The starting design was an antibody Fv, modelled against an antitoxin VbhA domain-containing protein from Xanthomonadaceae, and it leaned on its heavy chain to hold a largely helical surface.

The target sequence: MKQGSTHSPLPLDEQEAQLRHAHVESWIADQHAAGFGVDQHMANALDAYLEGAVALPELLTELRRPYLQ

The starting Fv: VH: QVQLVQSGAEVKKPGASVKVSCKASGYTYTNSSDNWVRQATGQGLEWMGGMPLYNGKTGYAQKFQGRVTMTTNTAISTAYMELSSLRSEDTAVYYCVRMRRKVSVSGWTYWLDPWGQGTLVTVSS VL: QSVLTQPPSASGTPGQRVTISCSGSSSNIGGHDVSWYQQLPGTAPKLLIYSNDERPSGVPDRFSGSKSGTSASLAIGGLQSEDEADYYCAAKDSSDSTSVVFGGGTRLTVL

Here is the predicted structure of the unmutated complex.
Amino acid sequence: MKQGSTHSPLPLDEQEAQLRHAHVESWIADQHAAGFGVDQHMANALDAYLEGAVALPELLTELRRPYLQ
Amino acid sequence: QVQLVQSGAEVKKPGASVKVSCKASGYTYTNSSDNWVRQATGQGLEWMGGMPLYNGKTGYAQKFQGRVTMTTNTAISTAYMELSSLRSEDTAVYYCVRMRRKVSVSGWTYWLDPWGQGTLVTVSS
Amino acid sequence: QSVLTQPPSASGTPGQRVTISCSGSSSNIGGHDVSWYQQLPGTAPKLLIYSNDERPSGVPDRFSGSKSGTSASLAIGGLQSEDEADYYCAAKDSSDSTSVVFGGGTRLTVL
Repeated sequence: MKQGSTHSPLPLDEQEAQLRHAHVESWIADQHAAGFGVDQHMANALDAYLEGAVALPELLTELRRPYLQ
Repeated sequence: QVQLVQSGAEVKKPGASVKVSCKASGYTYTNSSDNWVRQATGQGLEWMGGMPLYNGKTGYAQKFQGRVTMTTNTAISTAYMELSSLRSEDTAVYYCVRMRRKVSVSGWTYWLDPWGQGTLVTVSS
Repeated sequence: QSVLTQPPSASGTPGQRVTISCSGSSSNIGGHDVSWYQQLPGTAPKLLIYSNDERPSGVPDRFSGSKSGTSASLAIGGLQSEDEADYYCAAKDSSDSTSVVFGGGTRLTVL
């Protein structure tokens, strides 16, 4: 399993990196089409996903997490 | 953490071609998108082209269209830039450089890091 | 004839603060973030600032960047003799899709 074994700030393979970038591009486009922006919390989570620090399920959890107290 | 190591200096005659290599080390090449920038002696930096991040399509600066070819061999983590029909004004240091990007509140942001050590190409009669 | 305009030279004395301007247009700096590169004599360029104002690890906090409208600025506080170098700004340019444009460079002399 290329993801999940001691994997931390190591580069993703090219196909996985392309897939993650496509996911993020689509998500941002959907947000803009719905009239929403990207705040700093969302940008940090998306960037972590692009760098390989988190997997997709963790990203989706972070994007839905309430960040108001 | 990624290092880019380029092939050695070249001396060429006008009309010849040159092919400069750039090997990525420290990580696998699969997460790299290489670009090429040149600098004539005492001059500024000039972007020549590169593969856009994460879509695989090569883009060349208009000035070099028809003379430049950029390719990769991912098995050995090596990128190549070939410039044909050389002229004396092509004498320059040629750098390979990785283009990176991230998401910010302003959209996608891009930068060039790391840089190779440079390859001097001298074109003289 | 660079797309981005920088002063060709700048100078200061040790301990002073120096700024270097970078002027572009709506197709580059106006719509895209700016990065800055330091080139010490005889060496390759090195990333100094990205995303307008962010410093990579290892760059001292006396280097700072900013952007306003179609212009950007690099500031160097506490000037040191090793800061003597050429400095370049860069941005993406959407007028010719995907291209990168550079400033003409600024040679900083430390007096």

Residues are numbered sequentially along each chain, and the antibody's are marked heavy or light. Every structure and every verdict on binding here came from computation, with no experiment behind it.

CDR-H3 made most of the contact. Heavy Arg101 hydrogen-bonded to target His21 and formed a salt bridge with Glu25. Heavy Val103 nestled against target Ile28, Ala43 and Leu46, heavy Val105 lay along Asp39 and Gln40, and heavy Trp108 covered His21, Val24, Glu25 and Leu50. From the other loops, heavy Tyr54 rested on target Gln18 and His21, and heavy Tyr27 on Pro11.

The first mutant, heavy Y29E, left computed binding about where it was. Neither tyrosine nor glutamate kept a lasting contact with the target from this CDR-H1 position. Heavy Trp108 slipped off target His21 at no evident cost, and the starting design remained the baseline.

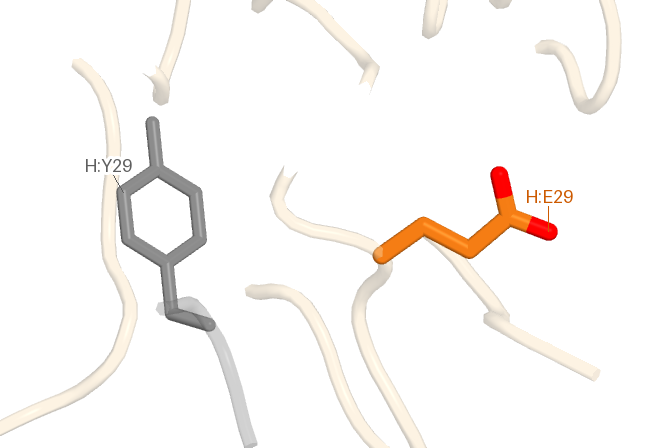
Heavy Y29E is shown with no target residue near enough to draw; in the close-ups, old side chains are gray, new ones orange and target residues blue. Dashes in these pictures mark polar contacts in a single prediction; the text counts only contacts that most of the models share.

Heavy N31S/Y54N/R101N underperformed in silico, and the mutant could not be placed reliably on the target. Heavy Asn31 had made no persistent contact, but the other changes removed the ring lying on target Gln18 and His21 and the positive charge paired with Glu25. Shortening both neighbours of His21 at once may have been too much, though no single change could be blamed.

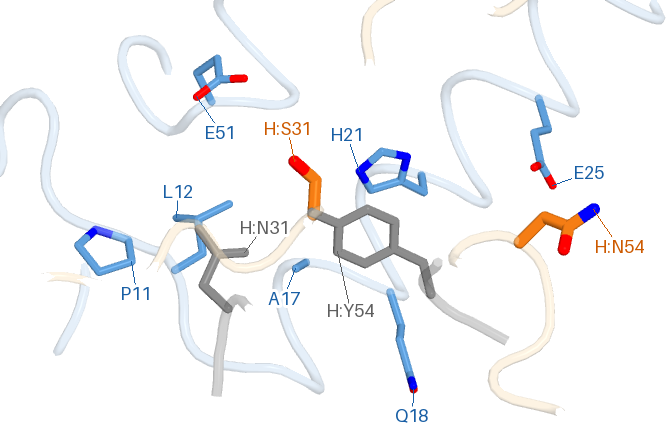
Heavy Y54N and N31S are laid onto the earlier pose, with target Pro11, Leu12, Ala17, Gln18, His21, Glu25 and Glu51.

Heavy T30Y/R101Y/K102H was expected to bind about as well as the baseline. Where heavy Thr30 had grazed target Leu12, tyrosine reached Asp13, Glu14 and Ala17. Heavy His102 hydrogen-bonded to target Asp47, which the lysine had only brushed. Heavy Tyr101, however, gave up the arginine's bonds and merely skimmed Asp47 and Leu50. Elsewhere, heavy Asn31 bonded to the backbone of target Leu50, and heavy Tyr54 to His21. Gains and losses may have cancelled, and the changes were not kept.

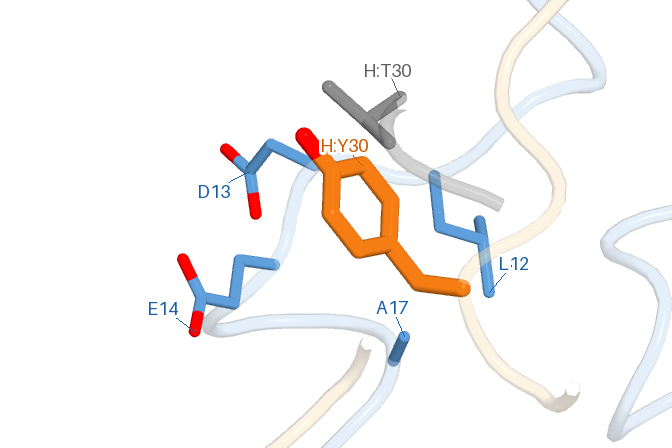
Heavy T30Y is shown with target Leu12, Asp13, Glu14 and Ala17, the old binder laid onto the new pose.

With heavy T28F/Y54Q/V105R, computed binding went down. Heavy Thr28 had only just reached target Pro11, while heavy Tyr54 and Val105 had supported opposite ends of the site. An arginine beside target Asp39 might have looked attractive, but no dependable structure emerged to show a salt bridge or to separate the changes.

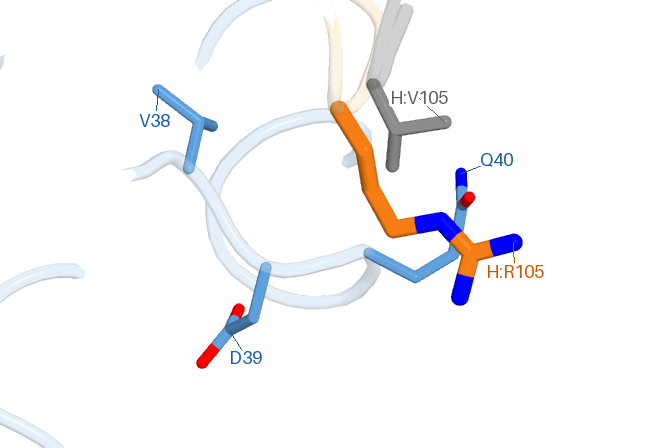
Heavy V105R is shown beside target Val38, Asp39 and Gln40.

Light S97D made no real difference to predicted affinity. This CDR-L3 position stayed clear of the target as either serine or aspartate. Heavy Trp108 again lost target His21, and the baseline stood.

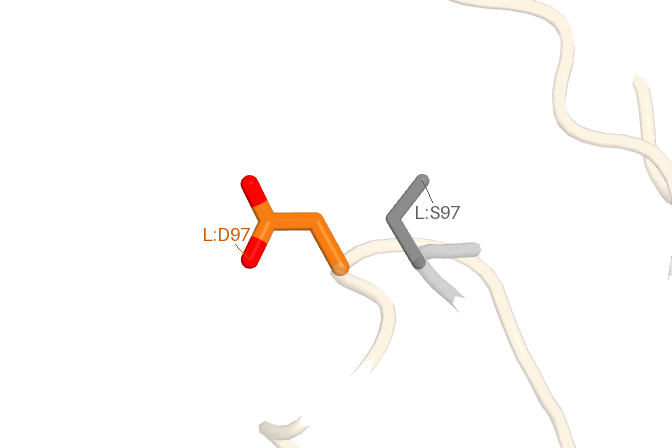
Light S97D is shown, with no target residue close enough to appear.

Heavy Y29E/K102R/V105Y was expected to enhance affinity, and it became the baseline. The pose shifted. Heavy Arg102 settled against target Asp47, a fuller contact than the lysine's. Heavy Tyr105 left the valine's place by Asp39 and Gln40 to lie on target Gly37 and form a backbone-to-backbone hydrogen bond with Val38. Glycine, having no side chain, leaves room for a flat ring to approach. Heavy Glu29 now touched target Glu51, despite their like charges.

Around them, heavy Tyr54 gained a backbone hydrogen bond with target Gln18, heavy Asn55 met that same residue, and heavy Val103 reached Val38, while heavy Trp108 lost His21. Since Y29E alone had been neutral, the CDR-H3 changes seemed the likelier cause, although neither was isolated.

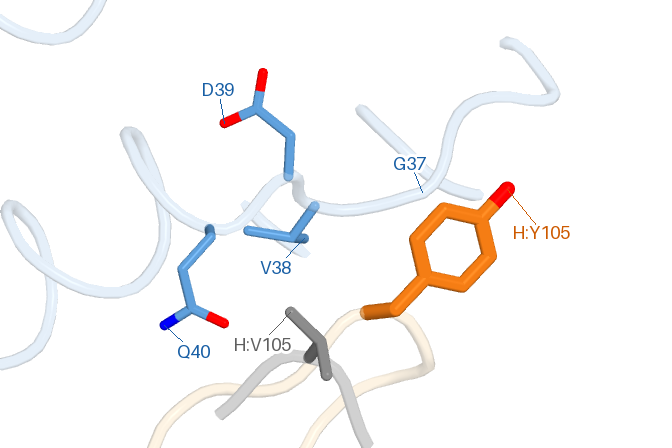
Heavy V105Y is shown with target Gly37, Val38, Asp39 and Gln40.

Heavy Y54N, made alone, was expected to reduce affinity sharply. The tyrosine had covered target Gln18 and His21, and with the small amide in its place no convincing binding mode was found. The inference was that CDR-H2 relied on having an aromatic ring against this helix.

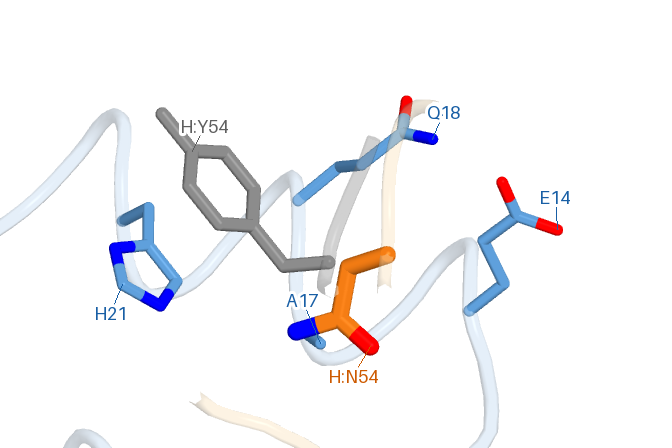
Heavy Y54N is laid onto the earlier pose, near target Glu14, Ala17, Gln18 and His21.

Heavy Y110E outperformed the baseline in silico and replaced it. Neither residue at this CDR-H3 position held on to the target, so direct contacts did not explain the gain. Over in CDR-H1, heavy Thr30 acquired a hydrogen bond to target Glu51, and the close approach of like charges between heavy Glu29 and Glu51 disappeared. The change may have acted indirectly, through how the loops sat.

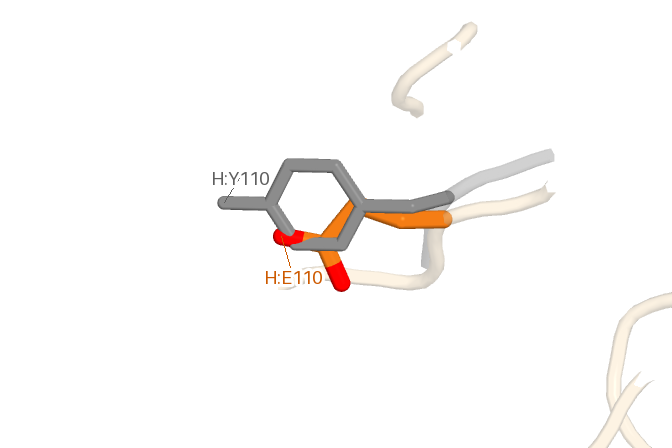
Heavy Y110E is shown, without any target residue in drawing range.

On this new baseline, heavy Y54N was expected to be a far weaker binder. The tyrosine had still been lying on target Gln18 and His21, and the mutant again found no settled position. Glu110 on the heavy chain evidently did not make up for the missing ring.

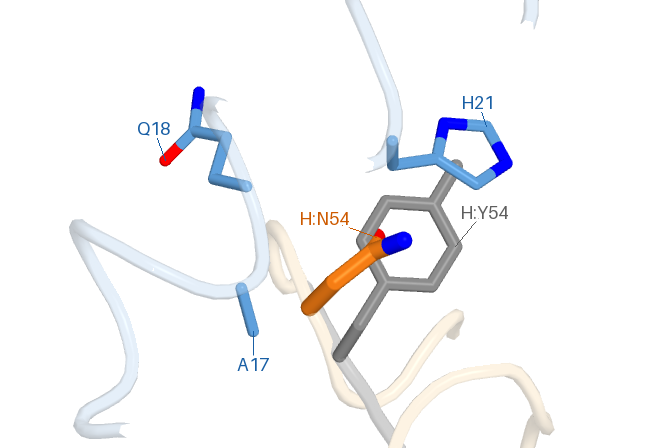
Heavy Y54N is shown next to target Ala17, Gln18 and His21.

Computed binding fell steeply for heavy N55T/R101L/V103I, whose placement was uncertain. Heavy Asn55 had touched target Gln18, and leucine could not reproduce heavy Arg101's bonds to His21 and Glu25. Heavy Val103 had been enclosed by target Ile28, Val38, Ala43, Leu46 and Asp47, with a backbone hydrogen bond to the last. Even isoleucine's extra carbon might have crowded that pocket, but the accompanying changes left this unproven.

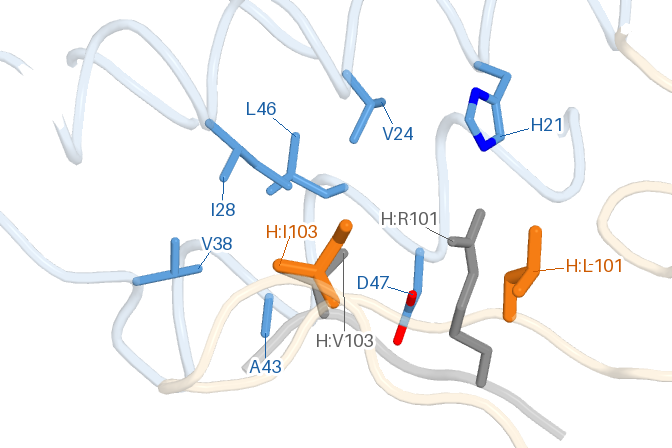
Heavy V103I and R101L are shown among target His21, Val24, Ile28, Val38, Ala43, Leu46 and Asp47.

Heavy R102G was expected to hurt badly, and it yielded no trustworthy complex. The arginine had lain against target Asp47, which lysine and histidine had also reached. Glycine offered no side chain to that acid, and its flexibility may also have loosened the loop right beside heavy Val103.

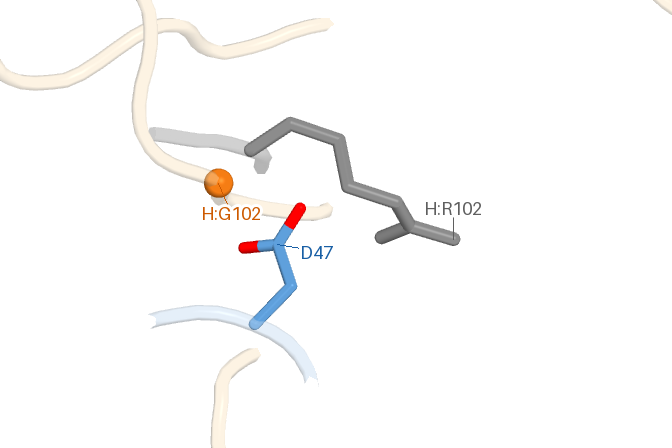
Heavy R102G is shown with target Asp47.

Heavy Y54G/Y105M/S106A underperformed by a wide margin in silico. It stripped the rings from target Gln18 and His21 at one end and Gly37 at the other, while heavy Ser106 had made only glancing contact with target His32. The loss at heavy position 54 could have sufficed, so this poorly defined complex said little about methionine or alanine.

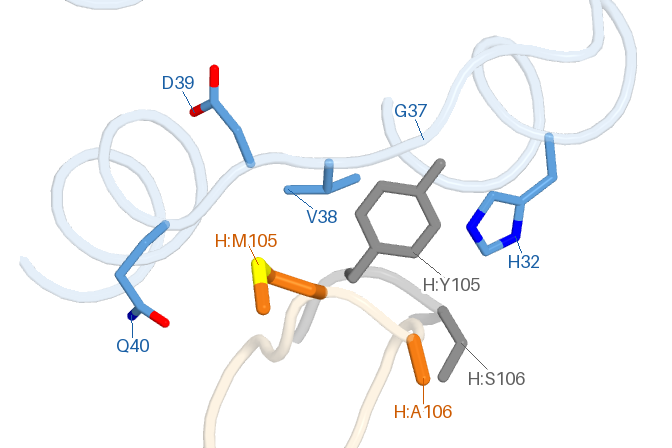
Heavy Y105M and S106A are shown with target His32, Gly37, Val38, Asp39 and Gln40.

For heavy Y27Q/Y54N/S106A, predicted affinity dropped a long way, and the model could not settle on an arrangement. Heavy Tyr27, by now hydrogen-bonded to target Glu51, was replaced along with the serine near His32 and the ring on His21. Y54N alone had already caused a large fall, so the other changes could not be judged.

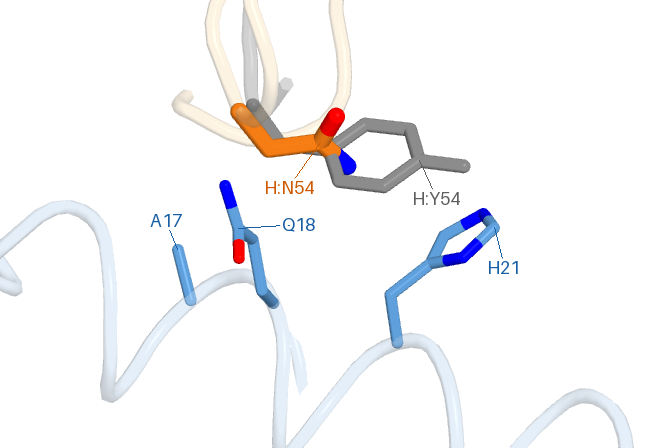
Heavy Y54N is shown against target Ala17, Gln18 and His21.

Heavy S106N was expected neither to help nor to hurt. Asparagine skimmed target His32 just as serine had. Heavy Arg101 lost its salt bridge to target Glu25, which suggested that this pairing was not essential. The baseline was retained.

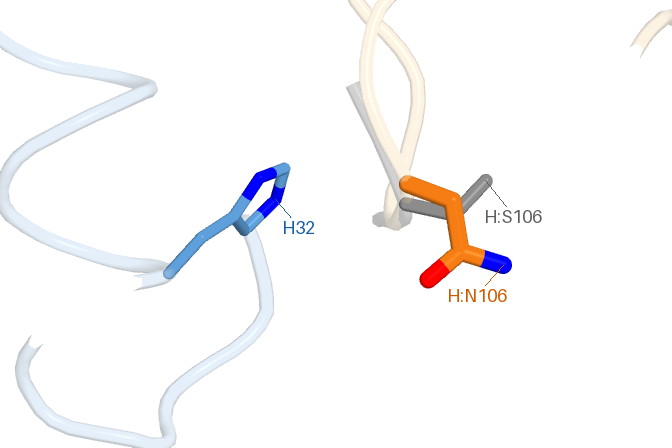
Heavy S106N is shown beside target His32.

Heavy N55W performed on a par with the baseline in silico and was not adopted. The asparagine had touched target Gln18, whereas the larger indole lay on His21. Heavy Tyr54 gained contact with target Glu14, but heavy Glu29 moved close to the like charge of Glu51 again, perhaps offsetting the added packing.

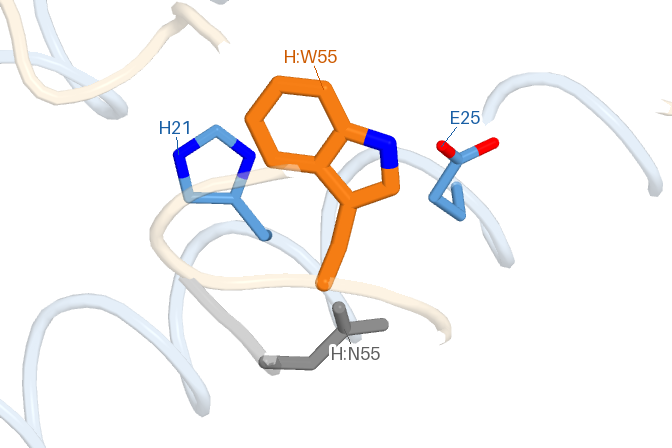
Heavy N55W is shown with target His21 and Glu25, the old binder laid onto the new pose.

Heavy Y54N/N55W/S106N was expected to be a stronger binder, and it took over as the baseline. Heavy Asn54 fitted against target Ala17, Gln18 and His21, though without the tyrosine's backbone hydrogen bond. Heavy Trp55 lay on His21, and heavy Asn106 still only brushed His32. On the same baseline, Y54N alone had been very damaging and each of the others neutral, so the benefit belonged to the combination. Plausibly, tryptophan took over the aromatic role, letting a smaller neighbour sit snugly on the helix, although a contribution from S106N could not be excluded.

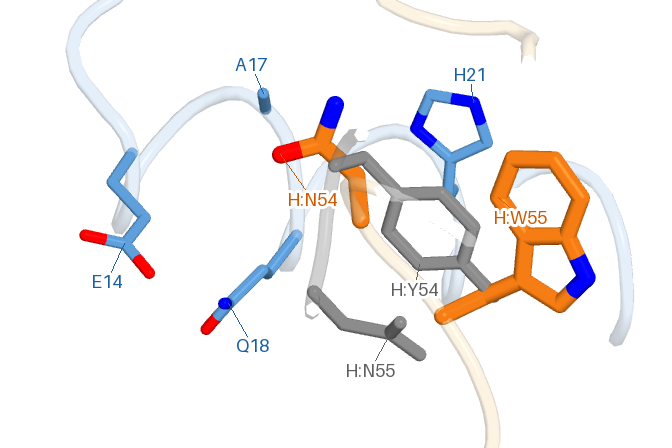
Heavy Y54N and N55W are shown with target Glu14, Ala17, Gln18 and His21.

That mutant was the best overall. It carried heavy Y29E/Y54N/N55W/K102R/V105Y/S106N/Y110E with an unchanged light chain, had a confidently modelled interface, and was expected to bind far more strongly than the starting design.

Its sequence: VH: QVQLVQSGAEVKKPGASVKVSCKASGYTETNSSDNWVRQATGQGLEWMGGMPLNWGKTGYAQKFQGRVTMTTNTAISTAYMELSSLRSEDTAVYYCVRMRRRVSYNGWTEWLDPWGQGTLVTVSS VL: QSVLTQPPSASGTPGQRVTISCSGSSSNIGGHDVSWYQQLPGTAPKLLIYSNDERPSGVPDRFSGSKSGTSASLAIGGLQSEDEADYYCAAKDSSDSTSVVFGGGTRLTVL

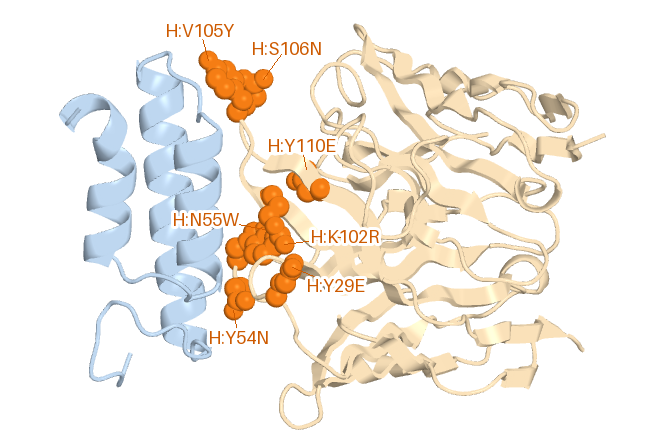
The whole final complex is shown with the target in pale blue, the binder in pale orange and the side chains that differ from the start as orange spheres.

For this target, the predictions favored an interface centred on CDR-H3. That meant a compact hydrophobic valine at heavy 103, in the pocket lined by target Ile28, Val38, Ala43 and Leu46, and a tryptophan at heavy 108, across Val24, Glu25, Ile28 and Leu50, though neither was varied alone. The best design also placed arginine at heavy 102 against target Asp47, and tyrosine at heavy 105 over Gly37 with its backbone bonded to Val38. Heavy Arg101 paired with target Glu25, but that bridge appeared dispensable.

Beyond that loop, the predictions favored an aromatic ring on target His21, from heavy 54 or 55, and hydrogen-bond donors around target Glu51, supplied by heavy Tyr27, Thr30 and the backbone of Asn31. Glutamate at heavy 110 was expected to help without touching the target. The things to avoid were glycine at heavy 102, a CDR-H2 left with no ring on His21 and, more tentatively, an acidic side chain pressed too close to Glu51.